Client: My target is a thiol:disulfide interchange protein-like protein from Afipia: MLRLGFARAAVIARGVKIGPISSIEGYGAALRTSSTISRFALVEIGADWCEFCQIITERILPNPEVAELLAQMALIRIDVTSMSESNKKLLTSLAVDGPPTVFVSDTHTGREYPKTRSVGSFDAESLITRLQHFAR

My starting minibinder is: GKSVKELIREFRRKMRKFLRKLKREARKGNSEDAERRLRKKKVLESIFISMQKQLEKKNYDRIPEYIKQRIDYIDFIA

Co-folded model of the target and the binder:
């Protein structure tokens, strides 16, 4: 395992994965935790029965270019496998219709950054284009 | 409870009904809602593809539960 220089190793410090979240209160706590690490969080709405959600986890997020961008961000996982009342309230509050959905949130304000939302299937290239505006 | 066949039939019926609803709403031409209708259609397509892939995989223990959960999503976004 070859390490790059000291400055690059510090910049590539791993991002934090937070979740699974299934309530408005849990999402608020996740944003507060995320804010201690980064101003930006990638929010992923997923479900156990969602096949593309597995592709996101197993192929898209591990893509080397995506992973490098995500190392500078928090990752918040919202689990909506069940349509519980708490999940209905959370999805409604985020204007999300269902999985898979991803967007970039400001961890201090909780606001979604415009033009960052993907709904349904997408590829690593489109995610990279979206995330590069939030990397240093 | 309902059999897997009954759940699949209910899923297909609700999917078709909602797709027809989205088509009717699009013909009425409310452009303010066009982006919302597109997002709902994309979720519905994802649900449909996910269902097809699950049925191709034999012997999942949670097949009936996961079909019910997809039906619940169709009802939520409808």
């Amino acid at each position: 395992m070859l390490r790059l220089g000291f400055a690059r190793a510090a910049v590539i410090a791993r991002g934090v994965k937070i979740g699974p979240i299934s309530s408005i209160e849990g999402y608020g706590a996740a944003l507060r935790t995320s804010s201690t690490i980064s101003r930006f969080a990638l929010v992923e709405i997923g479900a156990d029965w969602c096949e593309f959600c597995q592709i996101i986890t197993e192929r898209i997020l591990p893509n080397p270019e995506v992973a490098e961008l995500l190392a500078q961000m928090a990752l918040i996982r919202i689990d909506v496998t069940s349509m519980s009342e708490s999940n209905k309230k959370l999805l409604t509050s985020l204007a999300v219709d269902g999985p898979p959905t991803v967007f970039v949130s400001d961890t201090h304000t909780g606001r979604e950054y415009p033009k960052t939302r993907s709904v349904g299937s997408f590829d690593a290239e489109s995610l990279i284009t979206r995330l590069q505006h939030f990397a240093r | 409870g309902k059999s897997v066949k009954e759940l699949i039939r209910e899923f297909r019926r609700k999917m078709r009904k909602f797709l027809r609803k989205l088509k009717r709403e699009a013909r009425k031409g409310n452009s303010e809602d066009a982006e919302r209708r597109l997002r709902k259609k994309k979720v519905l397509e994802s649900i449909f593809i996910s269902m097809q892939k699950q049925l191709e995989k034999k012997n999942y223990d949670r097949i009936p539960e996961y079909i019910k959960q997809r039906i619940d999503y169709i009802d939520f976004i409808a």

How does it sit?

Consultant: Binder helix 2 runs past the target's Val119, Asp97, Trp49 and Glu51, while helix 3 covers the target's Trp49, Met83 and Leu91. All structures and outcomes here come from models, with no experimental test behind them.

Client: Take Y66R/R70Q in helix 3. Tyr66 touches target Asp48 and Trp49, and Arg70 hydrogen-bonds to that tryptophan's backbone. Is it correct that this mutant outperforms the start?

Consultant: Correct, it is predicted to, and it becomes the parent sequence. Both new residues lie against Trp49, and binder Gln54 now bonds to its backbone. The pair may let the helices settle better around the tryptophan.

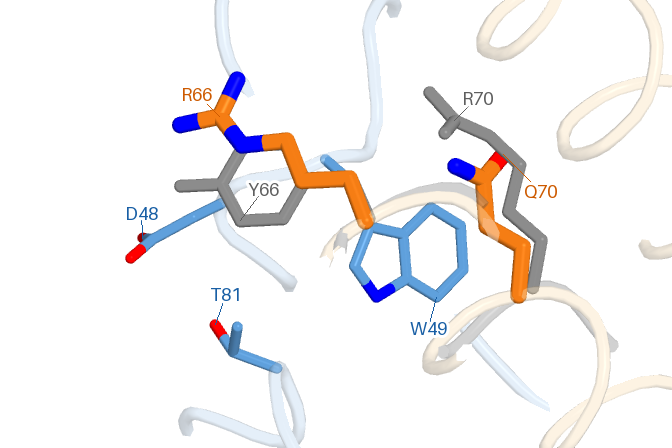
Y66R/R70Q near target Asp48, Trp49 and Thr81, with old side chains gray, new ones orange and target residues blue. Each close-up shows one of several predicted models, with close polar atoms joined by dashes; the text goes by what most predictions agree on, which may be fewer bonds.

Client: Lys42 touches target Val119, and Phe76 meets target Met83, Lys88 and Leu91. Does binding go down after K42M/F76N?

Consultant: Yes, predicted binding drops steeply. Met42 keeps Val119, but Asn76 loses Leu91 while hydrogen-bonding to Lys88. A small polar group probably covers this greasy patch poorly.

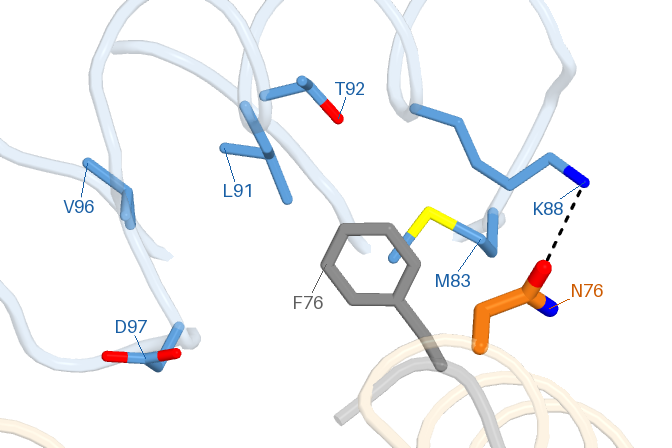
F76N beside target Met83, Lys88 and Leu91.

Client: Val43 rests on target Asp97 and Gly98, and Tyr73 spans a patch including target Trp49, Met83 and Pro99. I need something at least as good as the parent sequence. Does V43W/Y73F clear that bar?

Consultant: No, it is predicted to fall short. Phe73 keeps the same packing, while Trp43 shifts to target Gly98 and Pro99. Binder Lys42 and Ser50 lose contacts, so the bulky indole may displace helix 2.

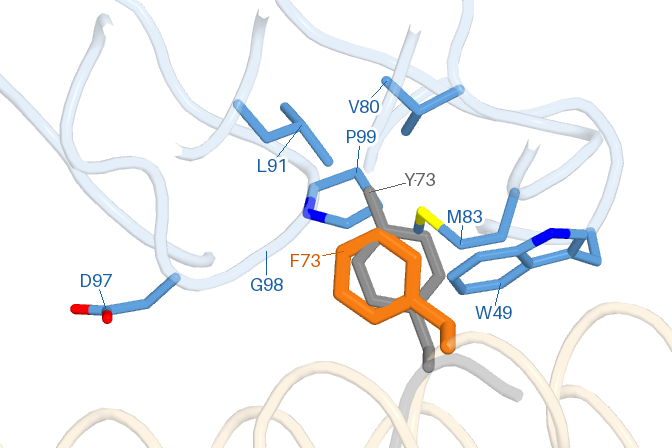
Y73F among target Trp49, Met83, Leu91 and Pro99.

Client: Ile47 and Arg66 both touch target Trp49. Is I47F/R66K an upgrade?

Consultant: More of a sidegrade, by prediction. Both keep Trp49 and Phe47 reaches target Pro99, but lost contacts at binder Ser50 and Ile77 may offset that.

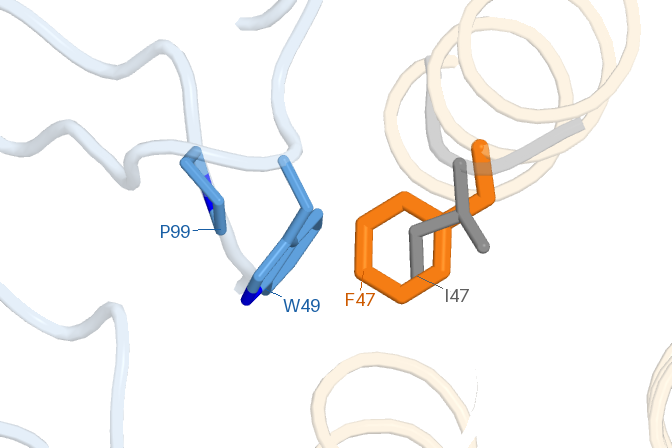
I47F beside target Trp49 and Pro99.

Client: Ser50 nestles against target Trp49 and Cys50 and bonds to the target's Glu51 backbone. Asp72 grazes target Met83. Does S50R/D72P make the binder less effective?

Consultant: Yes, far less in the prediction, with no reliable binding position emerging. Arginine may not fit serine's tight spot, and proline could disrupt helix 3.

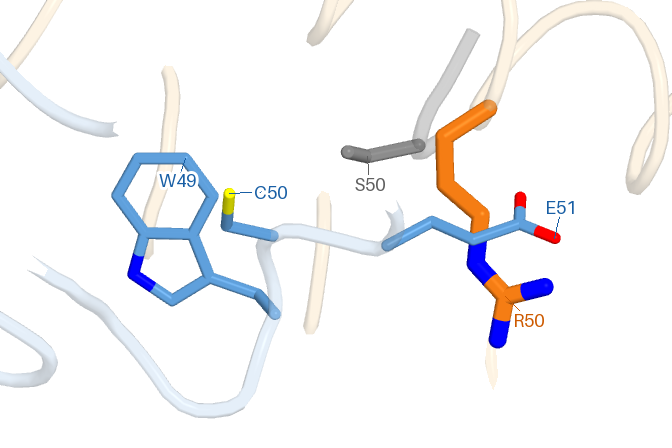
S50R near target Trp49, Cys50 and Glu51.

Client: Does K57Q/F76M push affinity up or down? Loop residue Lys57 brushes target Glu51 and Gln54, and Phe76 covers the target's Met83 patch.

Consultant: Neither direction, the model suggests. Gln57 makes no lasting contact. Met76 touches target Met83, Leu91 and Asp97, so a flexible hydrophobic chain can apparently replace the ring.

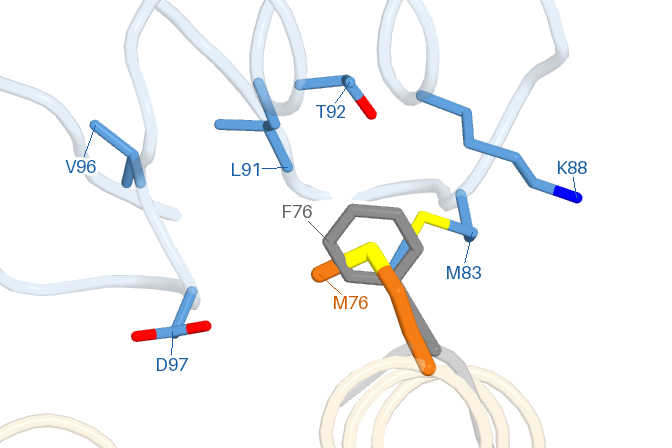
F76M near target Met83, Leu91 and Asp97.

Client: In helix 2, Ser50 and Gln54 bond to the backbones of target Glu51 and Trp49, respectively. Would it be correct to say S50D/Q54A beats the parent sequence?

Consultant: Incorrect, it is predicted to underperform badly. Ala54 loses its bond. Asp50 keeps its own, but puts a negative charge beside Glu51. Either could contribute.

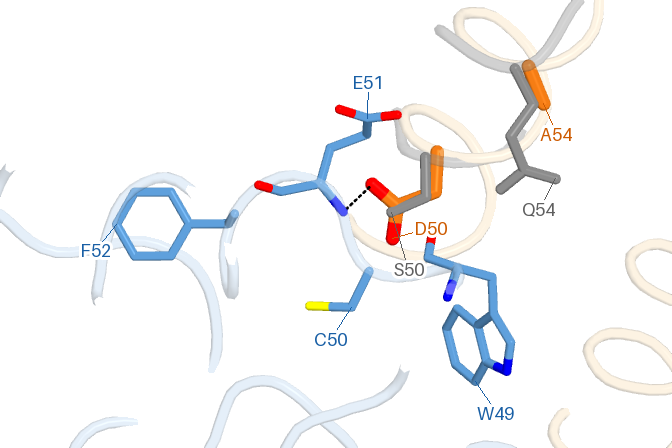
S50D/Q54A near target Trp49, Cys50 and Glu51.

Client: Back to Lys57, skimming target Glu51, and Phe76, on target Met83 and Leu91. Does binding fall with K57R/F76M?

Consultant: No, predicted binding stays level. Met76 packs as before, and Arg57 forms a salt bridge with Glu51. Such a peripheral charge pair may be worth little in water.

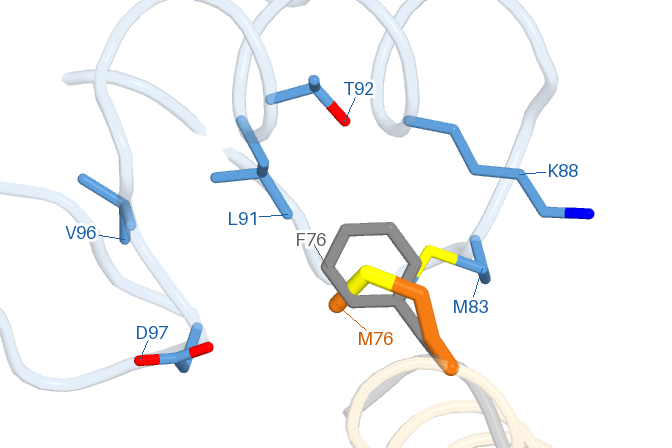
F76M beside target Met83, Lys88 and Leu91.

Client: Arg39 forms a salt bridge with target Asp97 and touches target Val119, while Lys53 leans on target Glu51. Is R39E/K53R at least as good as the parent sequence?

Consultant: Yes, it is expected to match it. Arg53 keeps Glu51. Glu39 pairs with target Arg117 but sits near Asp97, so either charge seems to meet both attraction and repulsion here.

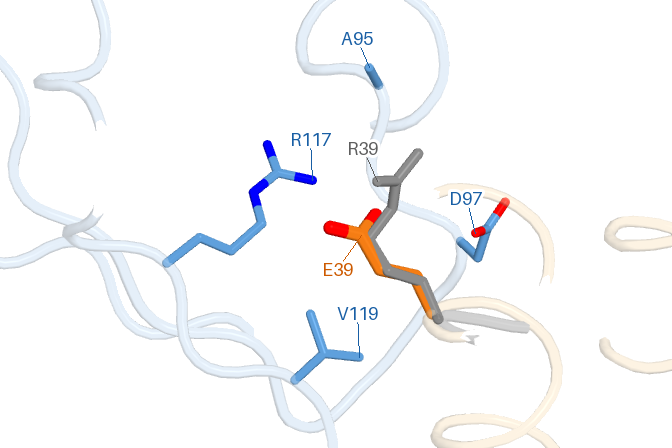
R39E near target Asp97, Arg117 and Val119.

Client: Ser46, in helix 2, hardly reaches target Cys50, Pro99 and Pro100. Arg66 lies on target Trp49. Is S46Q/R66K an upgrade?

Consultant: Yes, a predicted upgrade, and the new parent sequence. Lys66 keeps Trp49, while Gln46 packs against target Pro100 and hydrogen-bonds to target Ser121. The longer side chain plausibly bridges a gap, though neither swap appears alone.

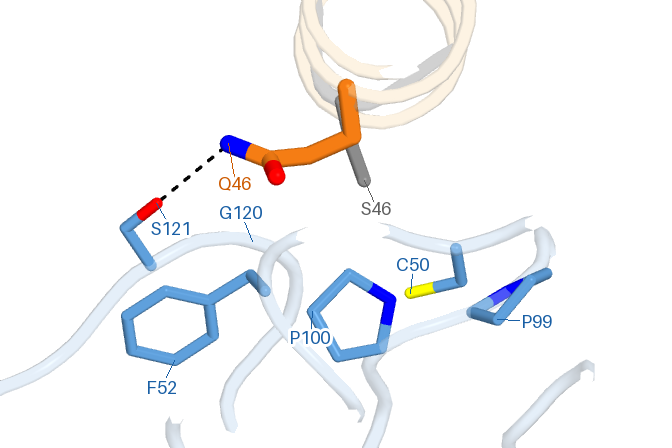
S46Q near target Pro100, Gly120 and Ser121.

Client: Neither Ser31 in helix 2 nor Arg62 in a loop holds on to the target. Does S31D/R62K weaken the binder?

Consultant: No, it is modelled as equally effective. The replacements also stay clear of the target, which probably explains it.

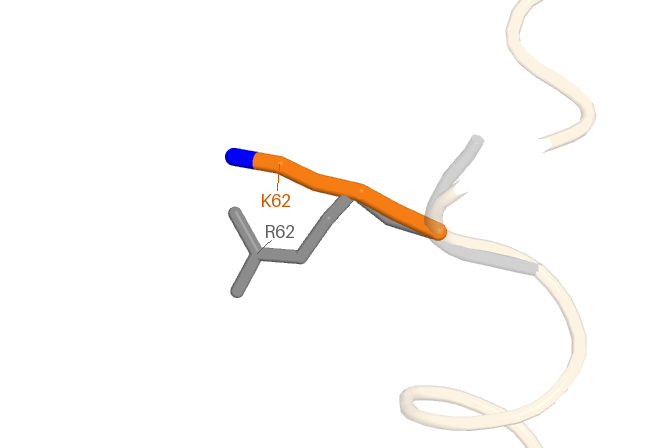
R62K, with no target residue close enough to draw.

Client: Ile49 has no target partner, and Ser50 now bonds to the backbones of target Trp49 and Glu51. Which way does I49V/S50D push affinity?

Consultant: Down, by prediction. Val49 remains out of contact, Asp50 loses the Trp49 bond, and helix 2 slips off target Val119 and Pro100. Repulsion from Glu51 is again a suspect.

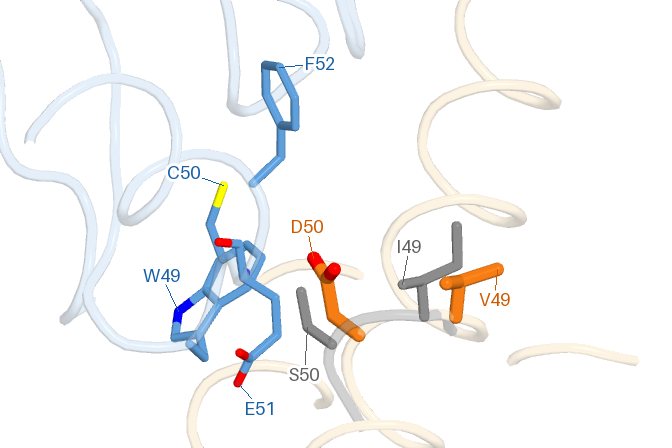
I49V/S50D near target Trp49, Cys50 and Glu51.

Client: Lys41 and Glu56, in helix 2, make no stable target contact. Is it fair to say K41M/E56K outperforms the parent sequence?

Consultant: No, it is predicted to do far worse. Neither replacement touches the target, yet binder Lys42, Gln46 and Ser50 each lose a contact. The contacts don't reveal why.

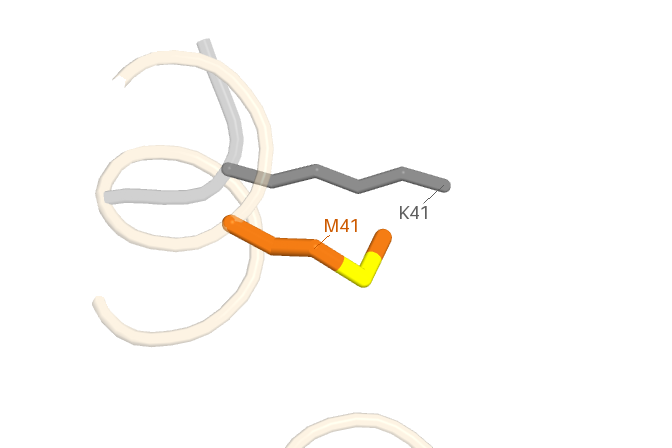
K41M, with no target residue within drawing range.

Client: Ser50 has those backbone bonds, and Lys53 rests on target Glu51. Does binding go down after S50D/K53A?

Consultant: Yes, predicted binding declines. Ala53 scarcely reaches Glu51, and Asp50 again loses the bond to target Trp49. Every mutant carrying Asp50 trails its parent sequence, which points toward the acid.

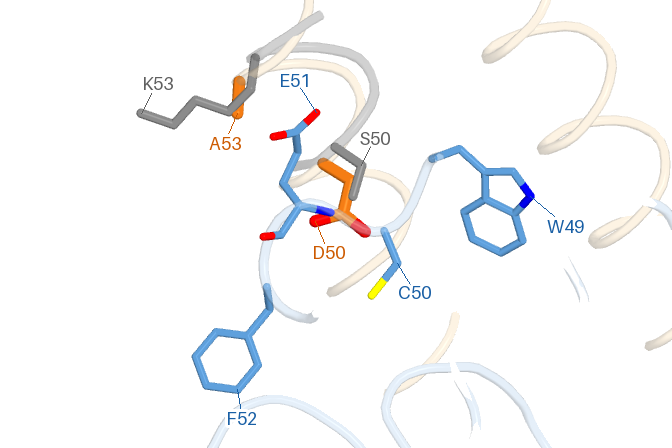
S50D/K53A near target Trp49, Cys50 and Glu51.

Client: Arg36 in helix 2 grazes target Asp97. Tyr73 packs on target Trp49, Val80, Met83, Leu91, Gly98 and Pro99, and bonds to Asp97's backbone. Does R36E/Y73V at least equal the parent sequence?

Consultant: Yes, it is predicted to surpass it, and takes over as the parent sequence. Glu36 still only grazes Asp97, and Val73 keeps just Trp49 and Met83. Binder Lys40 regains Asp97 and Gln46 reaches target Gly120. Removing the ring may ease the fit, but the contacts don't clearly explain the gain or say which swap earns it.

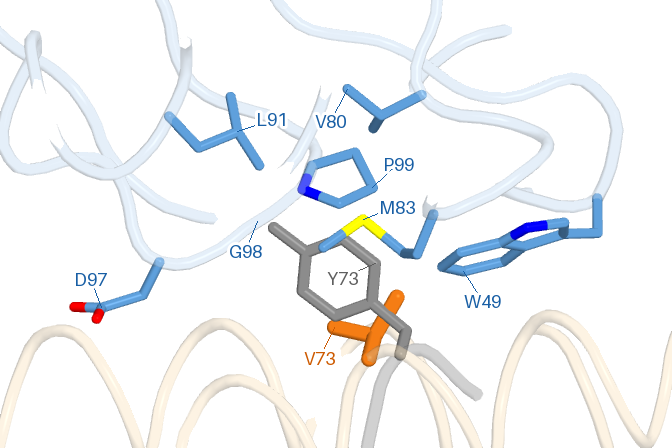
Y73V among target Trp49, Met83, Leu91 and Pro99.

Client: Arg20 in helix 1 is off the interface, and Lys53 touches target Glu51. Is R20N/K53A an upgrade?

Consultant: No, a predicted sidegrade. Asn20 makes no contact and Ala53 still meets Glu51. The lysine's charge seems dispensable, strengthening the case against Asp50 earlier.

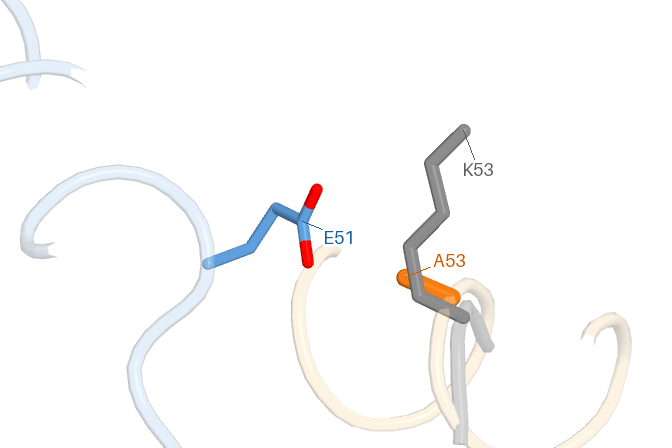
K53A beside target Glu51.

Client: Asp72 touches target Met83, and Phe76 contacts target Met83, Lys88, Leu91 and Asp97. Does D72Y/F76N render the binder less effective?

Consultant: Yes, much less, the model predicts. Tyr72 barely meets Met83, and Asn76 gives up Leu91 and Asp97. Both Asn76 mutants fare badly while both Met76 mutants hold level, suggesting this position needs hydrophobic bulk.

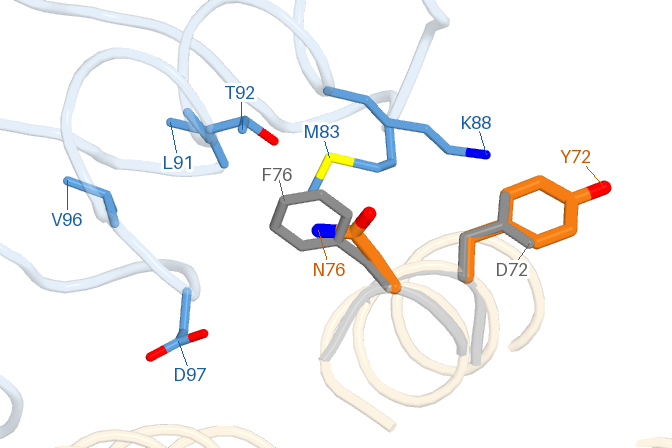
D72Y/F76N near target Met83, Lys88 and Leu91.

Client: Arg12 and Lys28, in helix 1, have no target partners. Does R12H/K28E move affinity up or down?

Consultant: Neither, in the prediction. The replacements make no lasting contact either, so the interface probably doesn't feel them.

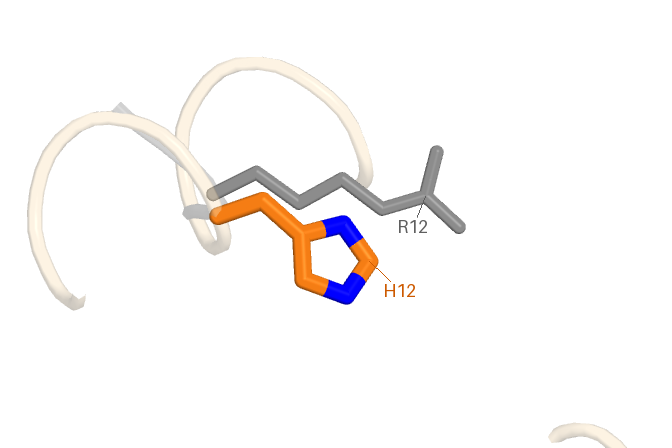
R12H, with no target residue near enough to show.

Client: Which design comes out best overall?

Consultant: The one carrying R36E/S46Q/Y66K/R70Q/Y73V, predicted to bind far better than the start, with a confidently modelled interface: GKSVKELIREFRRKMRKFLRKLKREARKGNSEDAEERLRKKKVLEQIFISMQKQLEKKNYDRIPEKIKQQIDVIDFIA

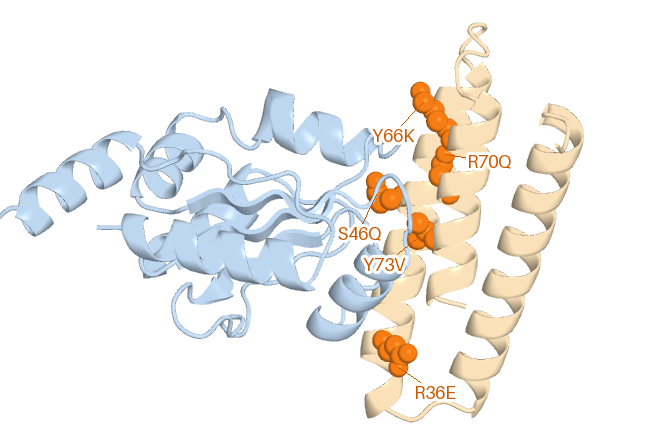
The final complex, with the target pale blue, the binder pale orange and side chains that differ from the start as orange spheres.

Client: So what does this target want from a binder?

Consultant: The predictions favor surrounding target Trp49 with binder Ile47, Gln54, Gln69, Gln70 and Val73, so position 73 need not be aromatic. They favor a large hydrophobic residue at binder position 76, phenylalanine or methionine, over target Met83 and Leu91. Small, neutral Ser50 suits the backbone at target Glu51, Gln46 reaches target Pro100 and Gly120, and compact Val43 fits against target Asp97 and Gly98. Binder positions 39, 53 and 57 seem flexible about charge.

They disfavor aspartate or arginine at binder position 50, asparagine at 76, tryptophan at 43 and proline at 72, although each comes paired with another swap. They also suggest caution with binder Lys41 and Glu56, since changing residues that never touch the target can still unsettle the modelled interface.